Shaping a nanobody against polyhydroxyalkanoic acid synthase

The surface this nanobody covers on polyhydroxyalkanoic acid synthase, from Pseudomonadota, has two parts. One is a mostly helical patch of leucine, isoleucine and phenylalanine side chains. Beside it lies a more polar edge, with a tyrosine, an aspartate, a lysine and an arginine. Every complex described here is a computed model, and every outcome is a prediction drawn from such models rather than a measurement.

Target sequence: MSNFVIHREHGISKAQAFEITEDWIVSAEKDYKMHCDVVRSDEQIRVNFSRAGVTGTLTVDDKVFDMQAKLGFLFKSFLPLIEKTVNQNLDNALQAVKDR

Starting nanobody: QVQLQESGGGLVQAGGSLRLSCKASGISVDDLFVTWYRQAPGKERELVALIIIFGVTYTVDSVKGRFTISRDNVQNTVYLEMNNLKPEDTAVYYCNALDYVDQRDYWGQGTQVTVSS

This is the structural model for those sequences.
């Protein structure tokens, strides 16, 4: 299995970060066959997500988005590009919230 | 048995548009990491665009804003929409798919795109 990590300080409110996270959970389950086990508290949202061939954890609190994910070993050469792509999509989501 | 079939190539005038298709059989496109590559005569094969889980997409800078990759689960097909085509886009275009479950990759046979000035 090939691993990648996203660790991003978001610079927005906790409520906004949770909103982004909840929207992602809906999309992941609805559109991408993900099973998400979600633990919600006042301080953080923790998501264990899985589907055939993909597993990972997303933790979001008042300061950071922290994701760890595992993919099959054949994805190893693509990990830098996947990481870049996920970070760019997160940048866009954060900017959209800041512009409101 | 998993197969990929490209289509939609052809001859087009500069500034024109084409939509390439990569139709999968034997597996759902939901289970595939799909990448479009192209190879011009005398050049190395290069990545053009990809689509991964969650529908997250990437296109290289040389085609950013002109090409769009998308997935249609009903047709079991990944598309590459190419707009404002330029002569330098002339190449054979290939789709590659990595299967998240079986950890195997598959290639199509390629489809020729020719952009005349």

Residues are numbered sequentially along each chain, not by an antibody scheme. Each step makes substitutions in the parent, the best nanobody so far, and is compared with it.

Step 1 is Asp30→Leu/Phe33→Leu/Gly55→Asp/Gln103→Leu. In CDR1, Asp30 forms a salt bridge with target Lys33, and Phe33 rests on target Phe75, Phe78 and Ile82. Gly55 in CDR2 makes a backbone hydrogen bond to target Tyr32, while Gln103 in CDR3 meets target Gly72 and Leu74 and bonds to the Phe73 backbone. The set is predicted to be advantageous and becomes the parent. The nanobody shifts: Leu30 lies against target Asp31, Tyr32 and Lys33, Leu33 meets target Leu74 and Phe78, Asp55 hydrogen-bonds to target Tyr32, and Leu103 only grazes the surface. Binder Leu50 and Ile52 also reach target Phe78. The hydrophobic patch may be better covered, but no single substitution can be credited.

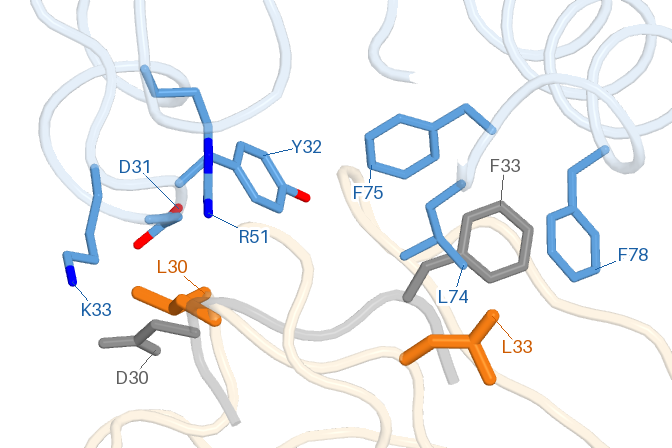
Asp30→Leu and Phe33→Leu, with old side chains in gray, new ones in orange, and target residues including Tyr32, Lys33, Leu74 and Phe78 in blue. Here and below, any dashes link polar atoms that lie close in one sampled model; only those that persist from model to model count as bonds in the text.

Step 2, Leu30→Ile, alters the side chain lying on target Asp31, Tyr32 and Lys33. It is predicted to be tolerated, with no real change, so the parent stays. Isoleucine loses target Asp31 but keeps the other two contacts and a backbone hydrogen bond to target Arg51, suggesting that either aliphatic shape serves.

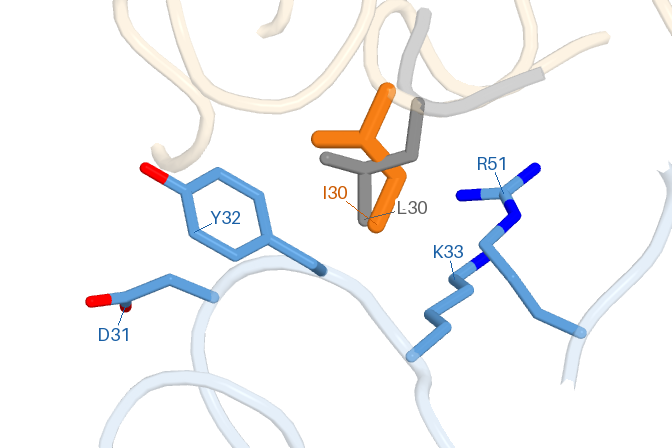
Leu30→Ile beside target Asp31, Tyr32, Lys33 and Arg51.

Step 3 combines Leu30→Glu/Leu33→Met/Leu98→Ile/Tyr100→Glu. Leu30 sits at the polar edge and Leu33 on target Leu74 and Phe78. In CDR3, Leu98 touches target Leu74, and Tyr100 covers target Leu74 and Phe75. The calculation disfavors the combination. Glu30 gains a salt bridge to target Lys33, and the other three positions keep their partners. Placing charged Glu100 against hydrophobic side chains is one possible cost.

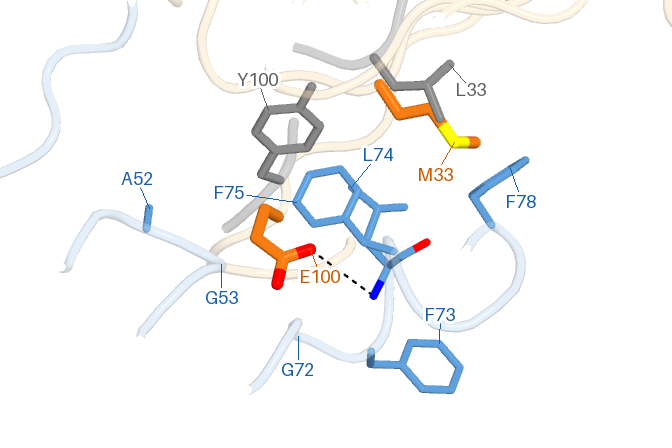
Tyr100→Glu and Leu33→Met near target Ala52, Leu74, Phe75 and Phe78.

In step 4, Ile53→Asn replaces a CDR2 residue that contacts target Arg51 and Phe75. This is predicted to be severely damaging. Asparagine only brushes target Tyr32 and Arg51, and CDR1 loses both its backbone bond to target Arg51 and its salt bridge to target Lys33. Isoleucine probably supplies a nonpolar link between the two parts of the site, steadying the neighboring loop as well.

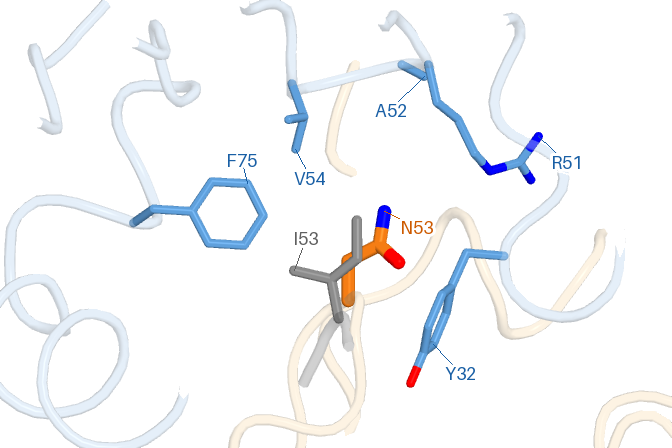
Ile53→Asn among target Tyr32, Arg51 and Phe75.

Step 5 is Asp31→Gly/Phe54→Val/Val56→Asn/Thr57→Met. Binder Asp31 pairs with target Lys33 and Arg51. In CDR2, Phe54 leans on target Tyr32 and Met34, Val56 meets target Leu81, Ile82 and Thr85, and Thr57 skims target Leu81. The set is strongly disfavored, and the nanobody can no longer be placed reliably. Removing salt bridges and two hydrophobic contacts together may be too much, though their shares cannot be separated.

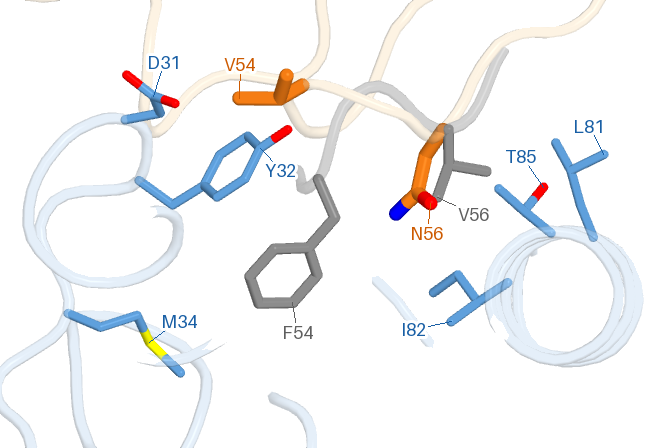
Val56→Asn and Phe54→Val, laid onto the parent's pose, with target Tyr32, Met34, Leu81, Ile82 and Thr85.

Step 6 makes Leu50→Lys, where the leucine rests on target Phe78. The substitution is predicted to be damaging. Lysine still reaches the ring, but binder Leu30, Leu33 and Ile53 each lose a contact. A charge beside the hydrophobic patch may disturb how the whole nanobody sits.

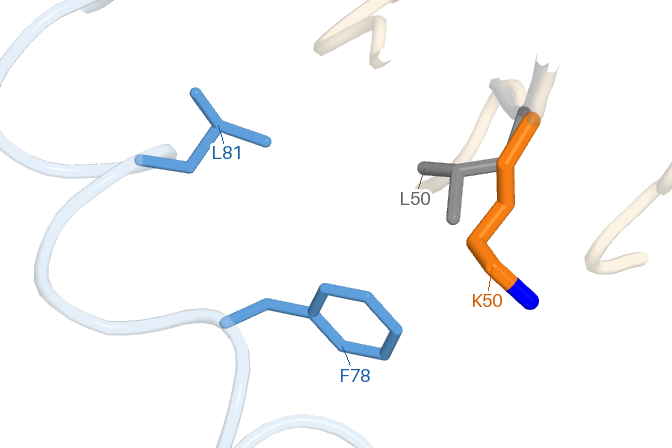
Leu50→Lys with target Phe78 and Leu81.

Step 7, Leu103→Glu, concerns a residue at the fringe of target Phe73 and Leu74. The prediction is that it is tolerated without gain, and the parent is kept. Glutamate is equally peripheral, so its charge can presumably stay in water.

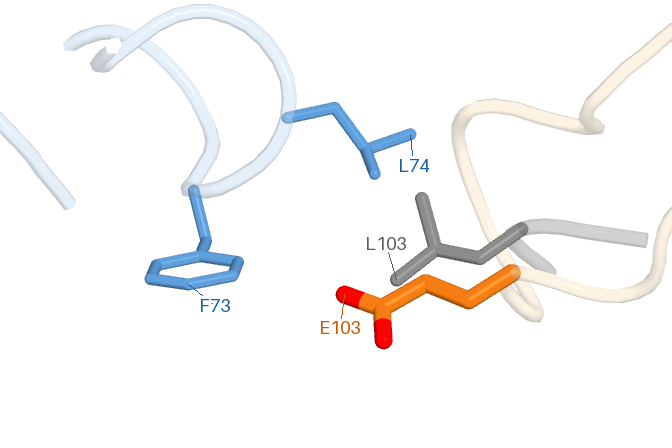
Leu103→Glu near target Phe73 and Leu74.

Step 8 is Ser28→Gly, at a CDR1 serine in faint contact with target Lys33. The calculation neither favors nor disfavors it. Glycine has no lasting contact, which suggests that the serine contributes little.

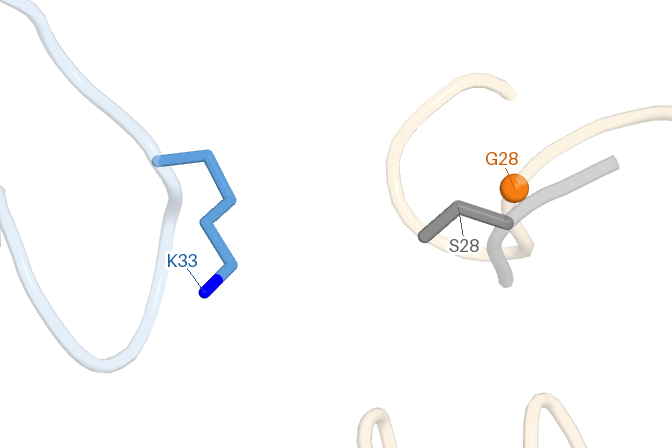
Ser28→Gly near target Lys33.

Step 9, Ser28→Trp, puts a large ring at the same spot near target Lys33. This too is predicted to be tolerated, and serine stays. Tryptophan finds no stable partner, so position 28 seems to lie outside the working interface. CDR1 loses the same polar bonds as in step 4, a sign that their loss alone need not be costly.

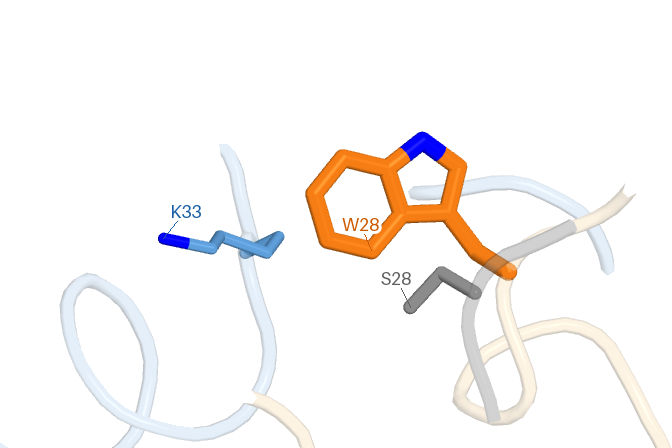
Ser28→Trp near target Lys33.

In step 10, Leu98→Arg changes a side chain that touches target Leu74. It is favored by the calculation, and Arg98 is carried forward in the new parent. Arginine keeps that contact, plausibly through its aliphatic stem. Binder Ile52 gains target Phe75 and Leu30 loses target Asp31, but both changes also occur in step 9, so the contacts do not explain the gain.

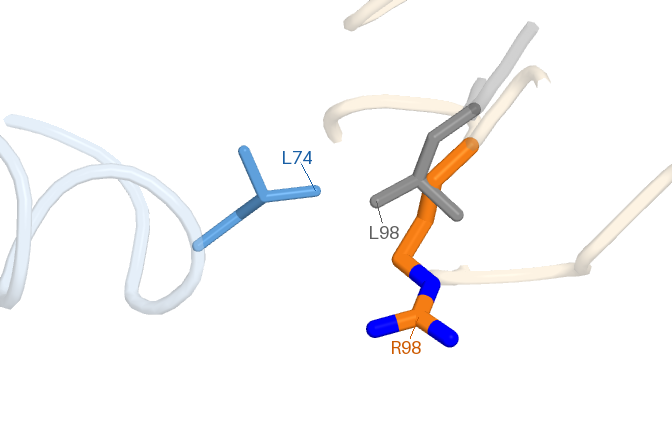
Leu98→Arg beside target Leu74.

Step 11 tests Thr57→Gln, at a residue that hardly reaches target Leu81. It is predicted to be tolerated but no better, leaving the parent unchanged. Glutamine makes the same marginal contact, its extra length apparently unused.

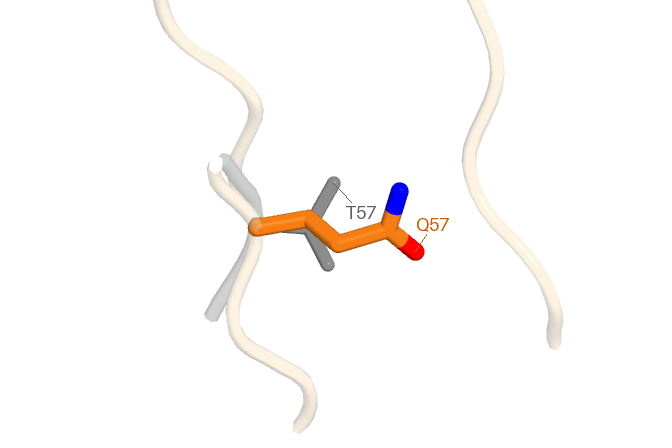
Thr57→Gln, with no target residue close enough to be drawn.

Step 12 is Leu30→Tyr. In the current parent, the leucine lies against target Lys33 and its backbone bonds to target Arg51. The calculation disfavors the substitution. Tyrosine keeps the backbone bond but settles on target Asp31 and Tyr32. Binder Asp31 loses its salt bridge to target Lys33, and Asp55 its hydrogen bond to target Tyr32, so the ring may crowd the polar edge.

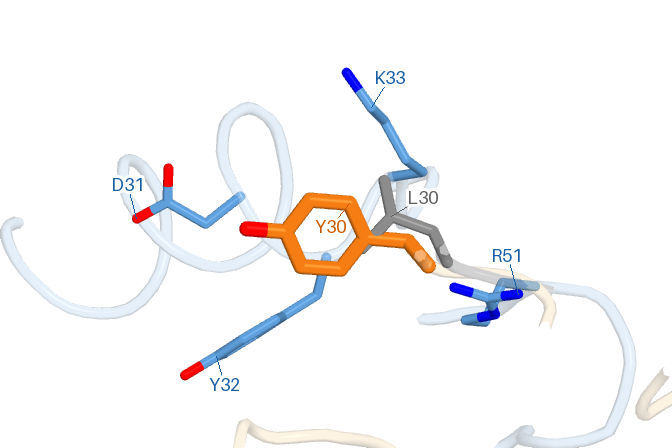
Leu30→Tyr beside target Asp31, Tyr32, Lys33 and Arg51.

Step 13, Tyr58→Ile, replaces a CDR2 ring that lightly touches target Leu81. It is predicted to be damaging, even though isoleucine makes closer contact with target Leu81 and adds Phe78. The contacts do not account for this result, and more of them need not mean a better design.

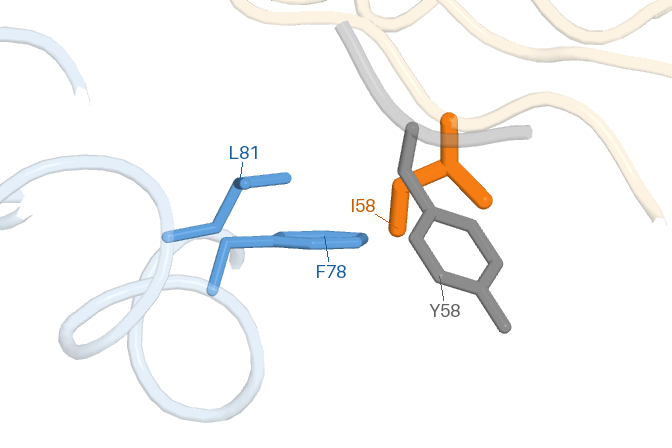
Tyr58→Ile with target Phe78 and Leu81.

In step 14, Tyr100→Ser changes the residue covering target Leu74 and Phe75. The variant is disfavored by the calculation. Serine still touches both, but neighboring Val101 loses target Ala52. A small polar group probably shields this hydrophobic surface less well than a ring, a reading that also fits the glutamate in step 3.

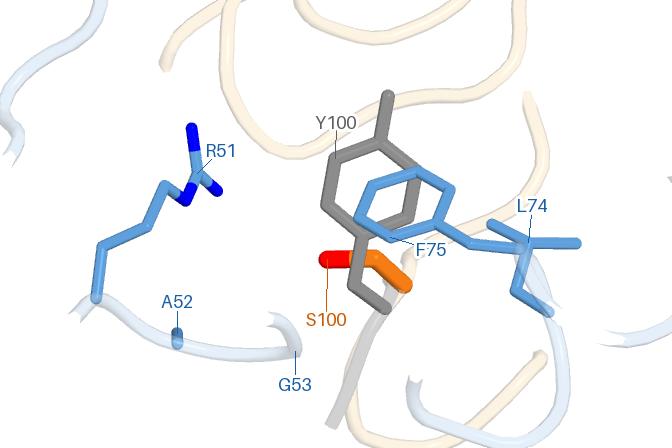
Tyr100→Ser among target Ala52, Leu74 and Phe75.

Step 15 brings together Phe54→Val/Asp55→Ile/Thr57→Val/Tyr100→Ala. Phe54 contacts target Tyr32 and Met34, Asp55 bonds to that same tyrosine, Thr57 grazes target Leu81, and Tyr100 covers target Leu74 and Phe75. The set is predicted to be very damaging, and no dependable model of the complex emerges. The loss of two aromatic rings and a hydrogen bond is a plausible cause. Phe54→Val is shared with step 5, which makes it a suspect, but it is never tested alone.

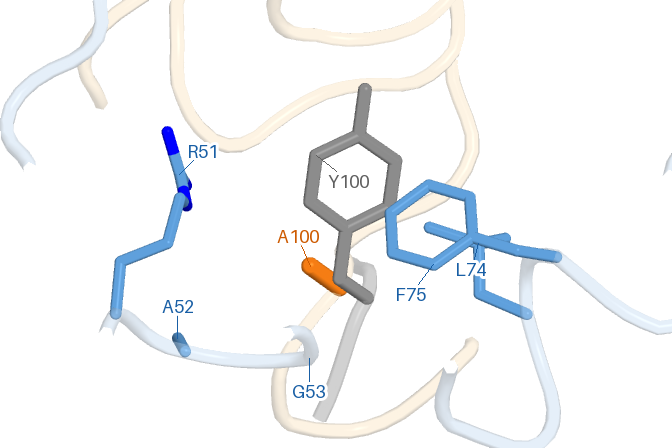
Tyr100→Ala among target Ala52, Leu74 and Phe75.

Step 16, Leu30→Lys, returns to the leucine against target Lys33. The calculation disfavors it. The new lysine hydrogen-bonds to the backbone of target Lys30 and touches target Asp31 and Lys33, while binder Ile52 loses target Ile82 and Ile53 loses target Arg51. Another positive charge near the target's lysine and arginine, along with looser CDR2 packing, may outweigh the added bond.

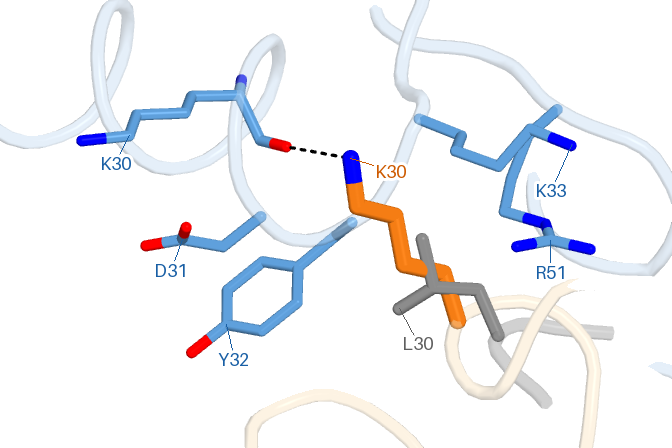
Binder Leu30→Lys with target Lys30, Asp31, Tyr32, Lys33 and Arg51.

Step 17 makes Val101→Gly, at the CDR3 residue resting on target Ala52. This is predicted to be damaging. Glycine holds no steady contact, so a small hydrophobic interaction disappears, and the loop may also become more flexible.

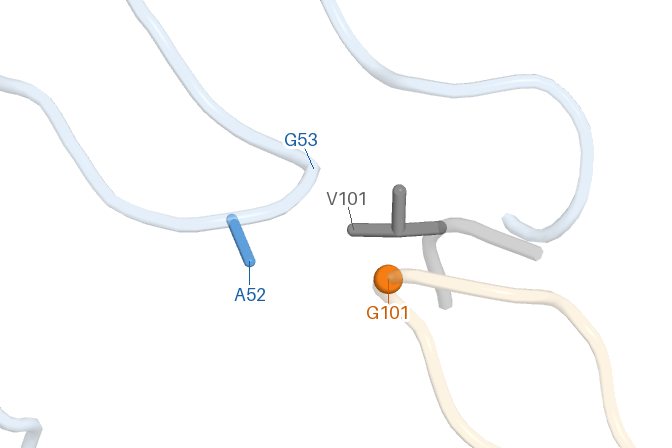
Val101→Gly near target Ala52 and Gly53.

Step 18 is Ile52→Lys, where the isoleucine sits against target Phe75 and Ile82. The calculation strongly disfavors it and gives no reliable placement of the nanobody. The likely reason is the cost of burying a charge in the hydrophobic patch.

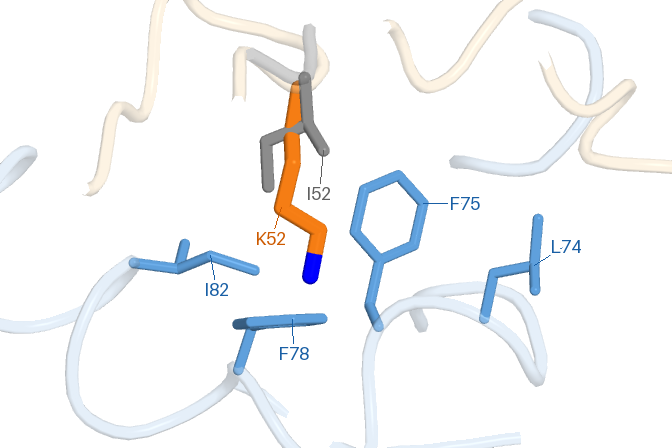
Ile52→Lys with target Leu74, Phe75, Phe78 and Ile82.

Step 19, Ile52→Leu, changes the same contact with target Phe75 and Ile82. It is predicted to be advantageous and is kept. Leucine retains both partners and adds target Phe78. Moving the branch one carbon outward seems to fit this patch better while preserving the nonpolar character that lysine lacks.

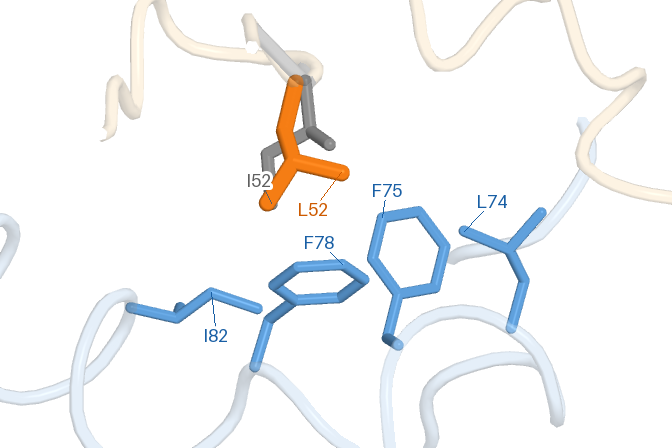
Ile52→Leu with target Leu74, Phe75, Phe78 and Ile82.

The best design overall carries Asp30→Leu/Phe33→Leu/Ile52→Leu/Gly55→Asp/Leu98→Arg/Gln103→Leu. The calculation favors it over the starting nanobody by a wide margin, and its interface is modeled with confidence.

Final nanobody: QVQLQESGGGLVQAGGSLRLSCKASGISVLDLLVTWYRQAPGKERELVALILIFDVTYTVDSVKGRFTISRDNVQNTVYLEMNNLKPEDTAVYYCNARDYVDLRDYWGQGTQVTVSS

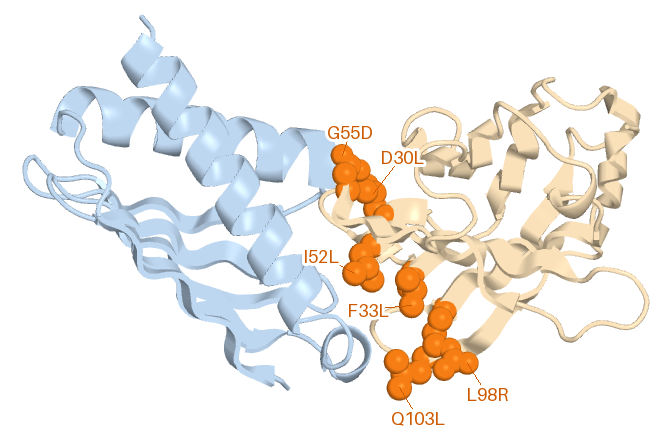
The whole final complex, with the target in pale blue, the binder in pale orange and the side chains that differ from the start as orange spheres.

Against this target, the predictions favor a hydrophobic center built mainly from CDR2. Binder Leu52 fits against target Phe75, Phe78 and Ile82, Ile53 spans target Tyr32, Arg51 and Phe75, and Leu50 rests on target Phe78. In CDR3, they favor a ring at position 100 over target Leu74 and Phe75, valine at 101 against target Ala52, and arginine over leucine at 98. Binder Leu33, Phe54 and Val56 extend the nonpolar contact, although the evidence for them comes only from combined substitutions.

At the polar edge, the predictions favor leucine or isoleucine at binder position 30 over tyrosine or lysine. The best model also pairs binder Asp31 with target Arg51 and binder Asp55 with target Tyr32. Binder positions 28, 57 and 103 accept the single substitutions tried, whereas Tyr58 is better kept despite its slight contact. The changes to avoid, by these predictions, are lysine at 50 or 52, a small polar residue at 53 or 100, glycine at 101, and stripping away several central contacts at once.